Side-chain edits in a nanobody designed against NusB

The target was transcription antitermination protein NusB, with the sequence: MRKVGIKSRRKARQLALEVAYRLDLLSEEVNSTCQDVLSREECDNMCREFLTVIITSLEQHIDKIDELIKDSLVNWDFDRLSYIERAIMRIAVAELLGAADVPYKVTLSEAVELAKTYSTPSAAAFINGILDNIVEKLGIKKE

The starting nanobody, numbered sequentially rather than by an antibody scheme, was: DVQLQASGGGSVQAGGSLRLSCVASQNVSSFADMGWYRQVPGSQRERVALIVINRPVYAGSVEGRFTISRDNAKNSIYLQMNNLKPEDSAVYYCRAEKSREYWGQGTQVTVSS

Structure prediction before any mutation:
């Protein structure tokens, strides 16, 4: 993976988080939410392409994504997750499924950083553990 | 624990303006969303305007008339309400979400025709 476009992909993940959060919290329609989010001046072509990969994967695999998260929860109900924690995990798993060219450690690290920004350090540790378990369930080889 | 203090309500004639303020006990940019809901007696609270991550989102009934803004230095959000209508009369609540939701006490807005 070239370091060119790291900022573009990081921006795309932040926008994907906004989309996933709004779909869940506000029951918005995905196309109108994506158009609103893509109206930002700072989303270049690489950002748009990566956002599309994540959101397409999220839509295509939402039932599988939620099942993977639910199966990885211990002593916690899926519906009791905060909206932000659920959204972070959903976009991270969508990336794991849809962006095979991205190393899984990058996907997990970016999800942890989003959790540190928008939730708590304990939530970030919690999310990391769940996503690491999902990586194993998906059969993704650790280096 | 997060505490939210809303203020700025009052009475105004139709077509008038009011500005609501909500002061938070912590940095307002750290919330996943923060904004305003309103409630008329006997109805459920309805969304008015939120800042979701960094983007304002408005209910259709207030778009173009209301503006939500954030001032990180004052740990505050504001709702500028212009061209007020009698149907905007309600108790307005500040809400924020991070790991859980937090609500402020309401502030009454009354718009007379």
């Amino acid at each position: 993976m070239r370091k060119v476009g790291i900022k573009s992909r990081r921006k795309a993940r932040q926008l994907a988080l906004e989309v996933a959060y709004r779909l869940d919290l506000l029951s918005e329609e995905v196309n109108s939410t994506c158009q609103d989010v893509l109206s930002r001046e700072e989303c270049d072509n690489m950002c748009r392409e990566f956002l599309t990969v994540i959101i397409t994967s999220l839509e295509q695999h939402i039932d599988k994504i939620d099942e993977l998260i639910k199966d990885s929860l211990v002593n916690w109900d899926f519906d009791r997750l905060s909206y932000i924690e659920r959204a972070i995990m959903r976009i991270a798993v969508a990336e794991l499924l849809g962006a095979a060219d991205v190393p899984y450690k990058v996907t997990l690290s970016e999800a942890v950083e989003l959790a540190k920004t928008y939730s708590t350090p304990s939530a970030a540790a919690f999310i990391n553990g769940i996503l690491d378990n999902i990586v194993e369930k998906l059969g993704i080889k650790k280096e | 624990d997060v505490q939210l203090q809303a203020s700025g309500g009052g009475s105004v004639q139709a077509g008038g303006s009011l500005r609501l303020s909500c002061v938070a006990s912590q940095n307002v940019s750290s919330f996943a969303d923060m904004g305003w809901y309103r409630q008329v007696p006997g109805s459920q609270r309805e969304r008015v305007a939120l800042i979701v991550i960094n983007r304002p989102v408005y209910a259709g009934s207030v778009e173009g008339r209301f503006t939500i803004s954030r001032d990180n230095a004052k740990n505050s959000i504001y709702l500028q309400m212009n061209n007020l209508k009698p149907e905007d009369s309600a108790v307005y609540y500040c809400r924020a979400e991070k790991s859980r939701e937090y609500w402020g006490q309401g502030t009454q807005v009354t718009v007379s025709s």

Nothing was measured experimentally; all structures and binding effects are computational predictions.

Following the edit A to H at position 32, in CDR1, predicted affinity fell sharply relative to the starting design. The binder's A32 had rested its methyl group against target Y21 and I84. With histidine, the complex could not be modelled reliably, so there were no new contacts to compare, although the larger, more polar ring may have suited this hydrophobic spot poorly. The starting design remained the current lead.

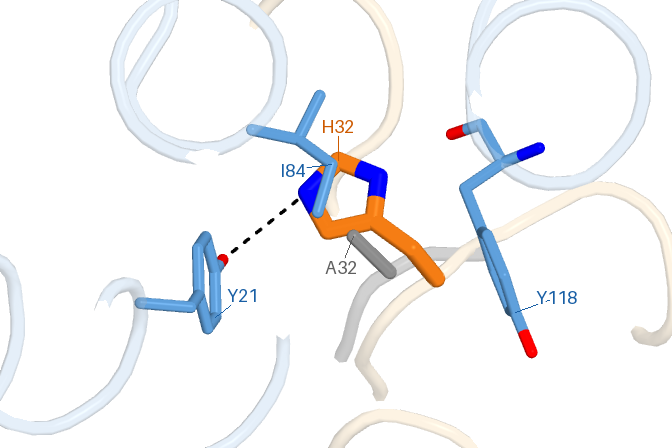
A to H at binder position 32, with the old side chain in gray, the new one in orange, and target Y21, I84 and Y118 in blue. Throughout, dashed lines are the polar contacts of just the one model drawn; some don't hold up in repeat predictions, and the text doesn't count them.

The design with I to M at position 53, in CDR2, was predicted to be strongly affinity-enhancing. Isoleucine had contacted target L17, E18 and Y118; methionine kept these partners and also reached target Y21. Its longer, unbranched chain probably followed this largely nonpolar surface more closely. Nearby, binder R55 gained a salt bridge with target E41. This design became the current lead.

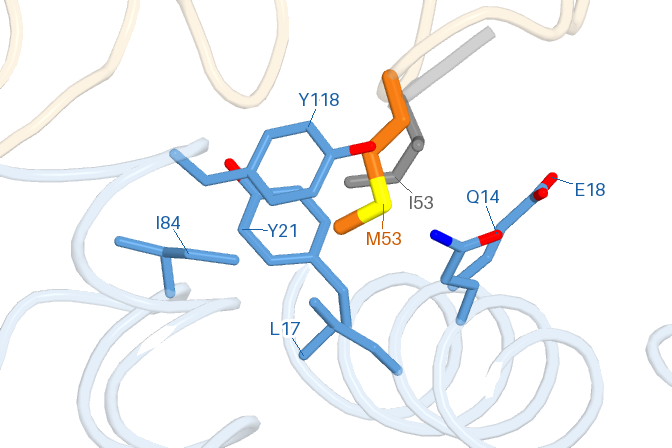
I to M at binder position 53, with target L17, E18, Y21 and Y118.

Introducing A to H at position 32 again, now alongside M53, gave a large decline in predicted binding. Histidine retained alanine's contacts with target Y21 and I84, reached target Y118 and hydrogen-bonded to its backbone. Other contacts appeared, including a salt bridge from binder R47 to target E28, while binder R55 lost target V37 and binder K98 lost target Y118. The added interactions apparently did not repay the cost of accommodating the ring.

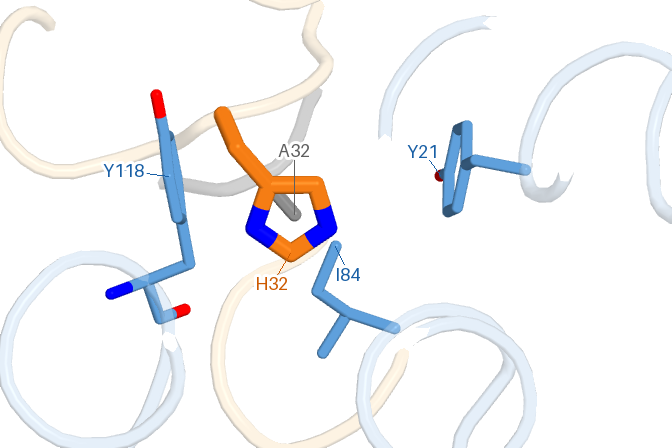
A to H at binder position 32, with target Y21, I84 and Y118.

The edit K to Q at position 98, in CDR3, was predicted to leave the binder holding the target about as tightly as the current lead. Lysine had lain against target Y118 and S119. Glutamine gave up Y118 but stayed on S119 and hydrogen-bonded to its backbone. The even exchange suggested that a positive charge was not essential here. K98 was retained.

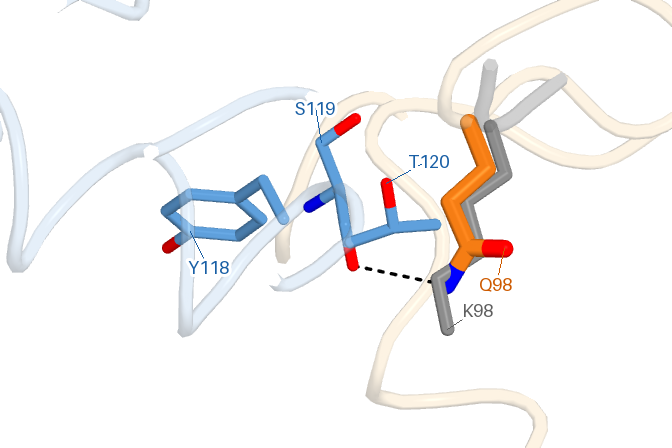
K to Q at binder position 98, beside target Y118, S119 and T120.

In the design with L to F at position 50, in CDR2, modelled binding was weaker than in the current lead. Leucine had only grazed target L25 and L26, whereas phenylalanine settled against L26. Contacts shifted elsewhere: binder A32 exchanged target Y21 for Y118, binder R95 and E97 gained contacts, and binder R55 and K98 lost some. The ring may have nudged the nanobody into a less favorable position.

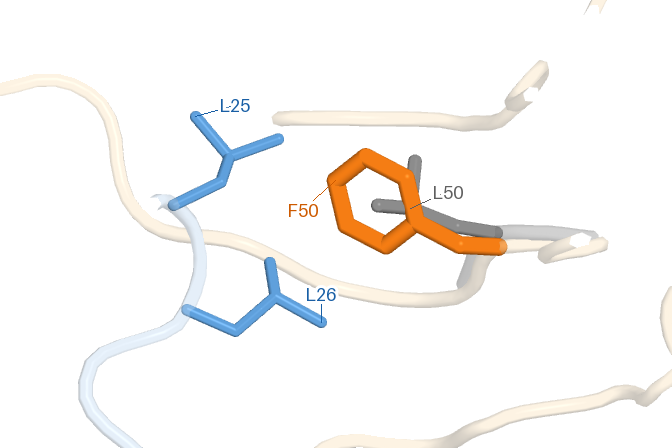
L to F at binder position 50, beside target L25 and L26.

Carrying V to Y at position 57, in CDR2, the binder was severely impaired in predicted binding relative to the current lead. Valine had made only marginal contact with target R22 and L26. Tyrosine lay against target R22 and R40 and hydrogen-bonded to target E18 and R22. However, binder V52 lost target R22 and binder R55 lost target V37, suggesting that the bulky ring made its bonds at its neighbors' expense.

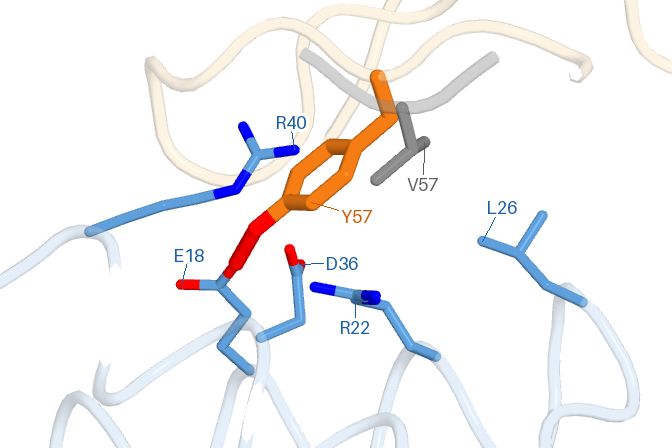
V to Y at binder position 57, with target E18, R22, L26 and R40.

Computed affinity following V to E at position 57 dropped far below that of the current lead. In place of valine's light contacts, glutamate formed salt bridges with target R22 and R40, but it also came close to the target's acidic E18, E28 and D36. On this surface of mixed charge, repulsion and the cost of stripping water from a carboxylate probably outweighed the attraction.

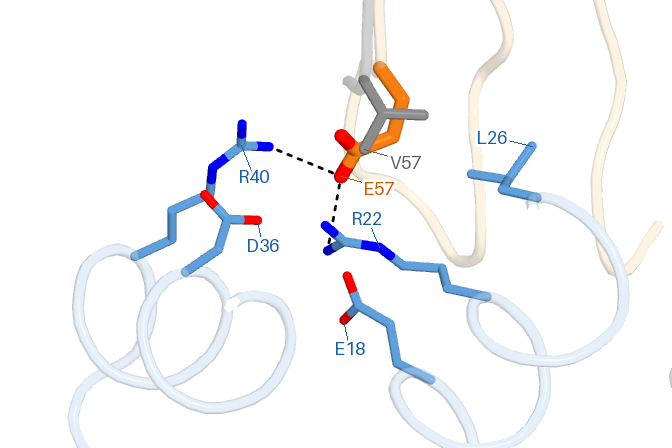
V to E at binder position 57, with target E18, R22, D36 and R40.

The design with L to I at position 50 was predicted to be affinity-preserving. Isoleucine rested on target L26, where leucine had merely brushed target L25 and L26. The two side chains have the same volume and similar hydrophobicity, which plausibly explains why this exchange was tolerated when phenylalanine was not. The current lead kept L50.

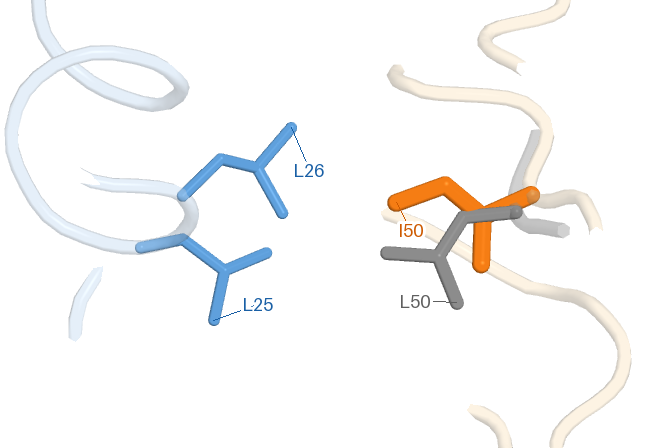
L to I at binder position 50, beside target L25 and L26.

Introducing L to W at position 50 produced a steep decline in predicted binding. No dependable arrangement of the complex emerged, so it was unclear what replaced leucine's slight contact with target L25 and L26. The series nevertheless pointed to a size limit, with isoleucine neutral, phenylalanine unfavorable and the still larger tryptophan much more so.

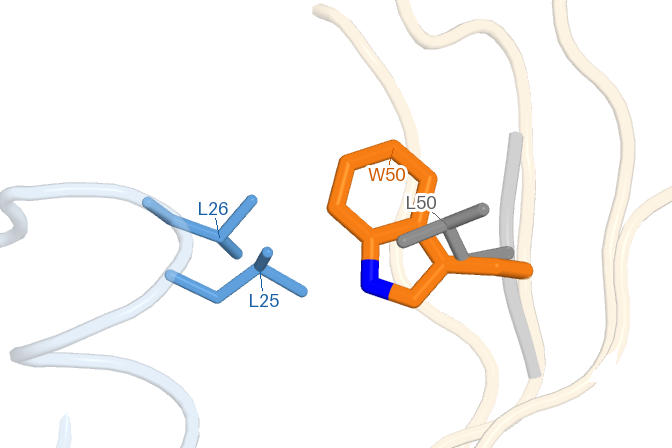
L to W at binder position 50, beside target L25 and L26.

The edit M to A at position 53 was predicted to leave the binder attached far less tightly than the current lead. Methionine had spanned target L17, E18, Y21 and Y118. The alanine design could not be placed on the target with confidence, but a methyl group would be unlikely to cover that patch, consistent with M53 serving as an anchor.

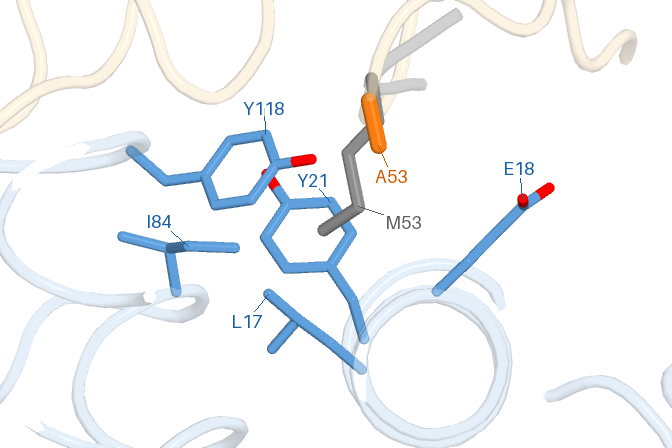
M to A at binder position 53, with target L17, E18, Y21 and Y118.

In the design with R to P at position 55, in CDR2, the modelled association was much weaker than in the current lead. Arginine had formed salt bridges with target E18 and E41 and lain against target V37 and R40. The binding geometry with proline was uncertain. Proline cannot supply those salt bridges, and its constrained backbone may also have distorted the loop.

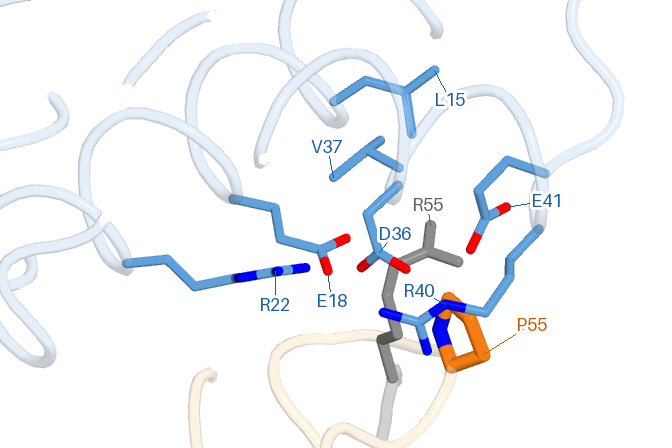
R to P at binder position 55, with target E18, V37, R40 and E41.

Carrying A to V at position 32, the binder was essentially unchanged in predicted binding. Valine preserved the contacts with target Y21 and I84 and added target Y118. Binder L50 and R55 drew closer to target L26 and E41, respectively, but binder K98 lost target Y118 and S119. These gains and losses seemed to cancel, and the current lead kept A32.

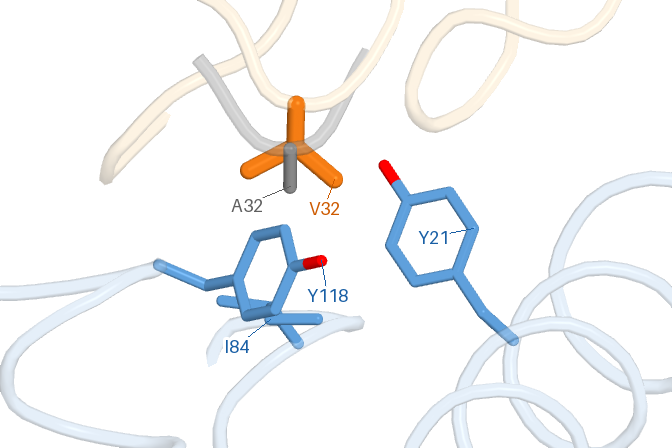
A to V at binder position 32, with target Y21, I84 and Y118.

Following F to R at position 31, in CDR1, predicted affinity decreased greatly relative to the current lead. Both side chains only skimmed target Y118, so direct contacts did not explain the result. Elsewhere, the losses included the contact between binder M53 and target Y21. Phenylalanine may have helped to hold the binding loops in shape, a role that a flexible, charged side chain would fill poorly.

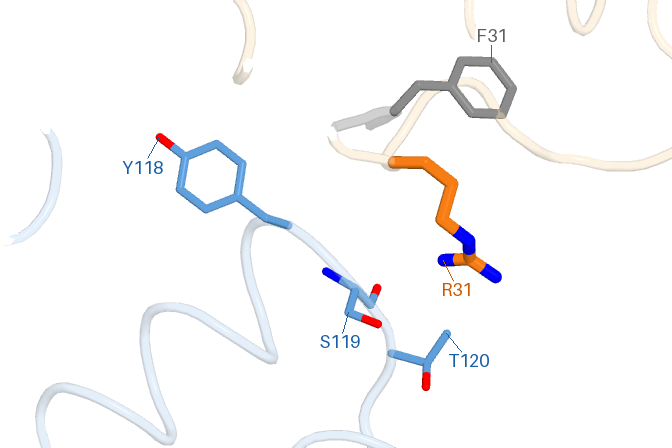
F to R at binder position 31, beside target Y118, S119 and T120.

The design with E to Y at position 97, in CDR3, was computed to be affinity-lowering. Glutamate had contacted target Y83, while tyrosine spread across target Y21, S82, Y83 and I84 and hydrogen-bonded to the Y83 backbone. This broader footprint offered no evident reason for the decline, and it showed that more contact need not improve a prediction.

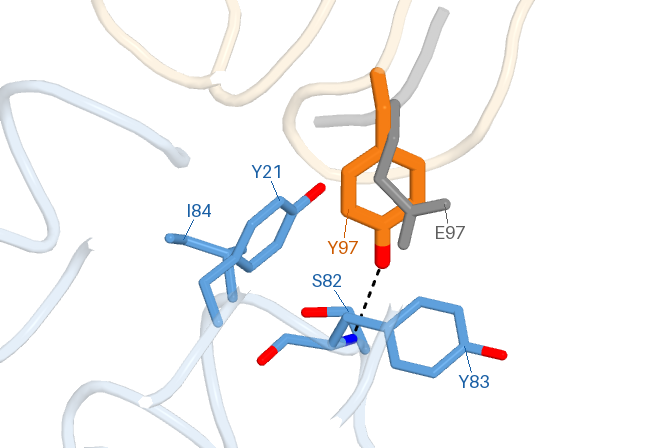
E to Y at binder position 97, with target Y21, S82, Y83 and I84.

Introducing R to K at position 55 gave an improvement in predicted binding. Arginine had paired with target E18 and E41, but its charge had also sat near the target's positive R22 and R40. Lysine kept both salt bridges without that close approach of like charges, although it no longer touched target V37 and binder K98 lost target Y118. Reduced repulsion was the likely benefit. This design, with M53 and K55, became the current lead.

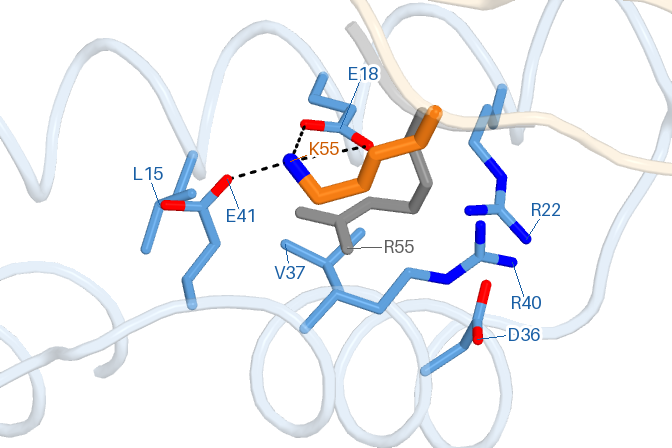
R to K at binder position 55, with target E18, R22, R40 and E41.

The edit V to I at position 57 was predicted to leave the binder gripping the target more tightly. Valine contacted target R22 in the current lead, and isoleucine did the same. Elsewhere, binder R95 gained a hydrogen bond to target Y21 and contact with target L25, and binder E97 gained a hydrogen bond to the backbone of target I84. Binder A32 and V52 lost target Y21 and R22, respectively. The small nonpolar addition may have helped by adjusting how the whole nanobody sat. I57 joined M53 and K55 in the current lead.

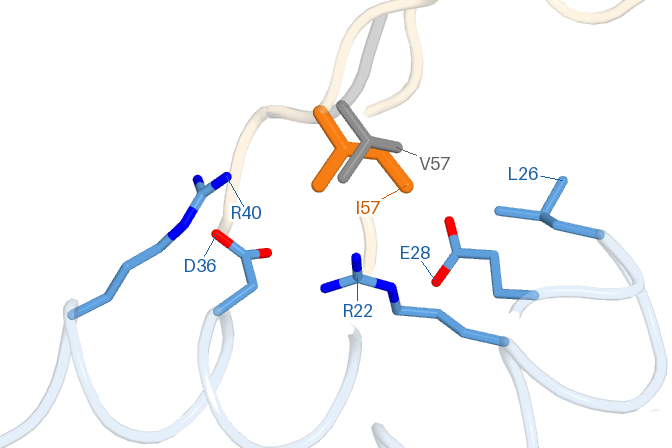
V to I at binder position 57, with target R22, L26 and R40.

In the design with D to F at position 33, in CDR1, computed binding was far weaker than in the current lead. Aspartate had both touched and hydrogen-bonded to target Y21. Phenylalanine lay against target Y21 and L25 but could not make that bond. Binder R95 also lost its hydrogen bond to Y21, although binder E97 gained one. The ring probably disrupted a polar arrangement around the target tyrosine that extra hydrophobic contact could not replace.

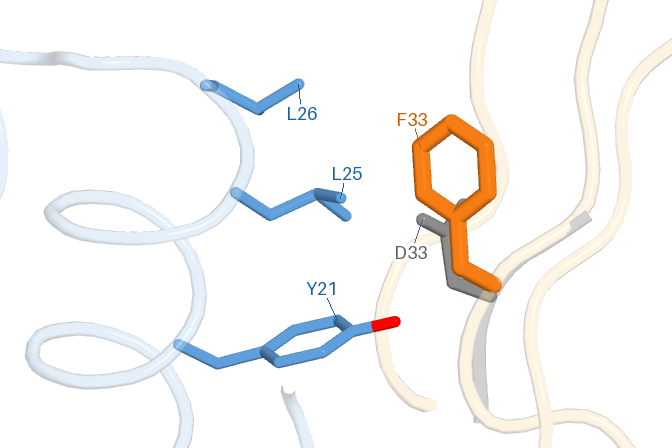
D to F at binder position 33, with target Y21, L25 and L26.

Carrying M to Y at position 53, the binder was greatly impaired in predicted binding relative to the current lead. Tyrosine maintained contact with target E18, Y21 and Y118 but not L17. The salt bridges from binder K55 to target E18 and from binder R47 to target E28 disappeared, as did the contact of binder L50 with target L26. The rigid ring apparently could not settle where methionine had fitted, and the edit was not kept.

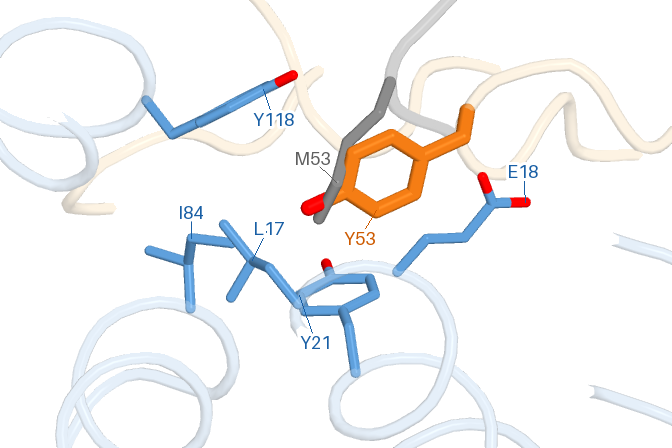
M to Y at binder position 53, with target L17, E18, Y21 and Y118.

The best design overall combined I to M at position 53, R to K at position 55 and V to I at position 57. It had a confidently modelled interface and was predicted to bind far better than the starting nanobody. Its sequence was: DVQLQASGGGSVQAGGSLRLSCVASQNVSSFADMGWYRQVPGSQRERVALIVMNKPIYAGSVEGRFTISRDNAKNSIYLQMNNLKPEDSAVYYCRAEKSREYWGQGTQVTVSS

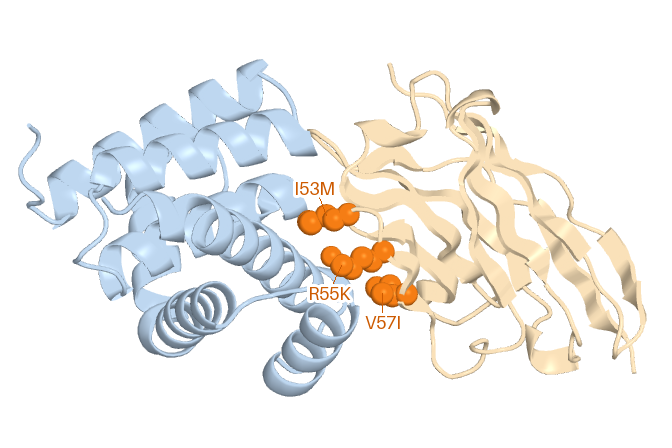
The final complex, with the target in pale blue, the binder in pale orange and the edited side chains M53, K55 and I57 as orange spheres.

Taken together, the predictions favored a binder whose CDR2 matched the helical surface of NusB in both shape and charge. Binder position 53 was best served by a long, flexible, nonpolar side chain, with methionine covering target L17, E18, Y21 and Y118. Position 55 favored lysine, whose charge reached target E18 and E41 while staying clear of the charges on target R22 and R40. Position 57 favored a moderately sized aliphatic residue, isoleucine, against target R22.

Around this core, the favored model had binder D33 and R95 hydrogen-bonded to target Y21, binder E97 bonded to the backbone of target Y83 and I84, and binder framework residue R47 paired with target E28. The predictions supported keeping phenylalanine at binder position 31, and accepted alanine or valine at 32, leucine or isoleucine at 50, and lysine or glutamine at 98. They disfavored arginine at 31, alanine at 53, proline at 55 and glutamate at 57. They also disfavored every aromatic ring introduced, at positions 32, 33, 50, 53, 57 and 97, even where it added contacts or hydrogen bonds.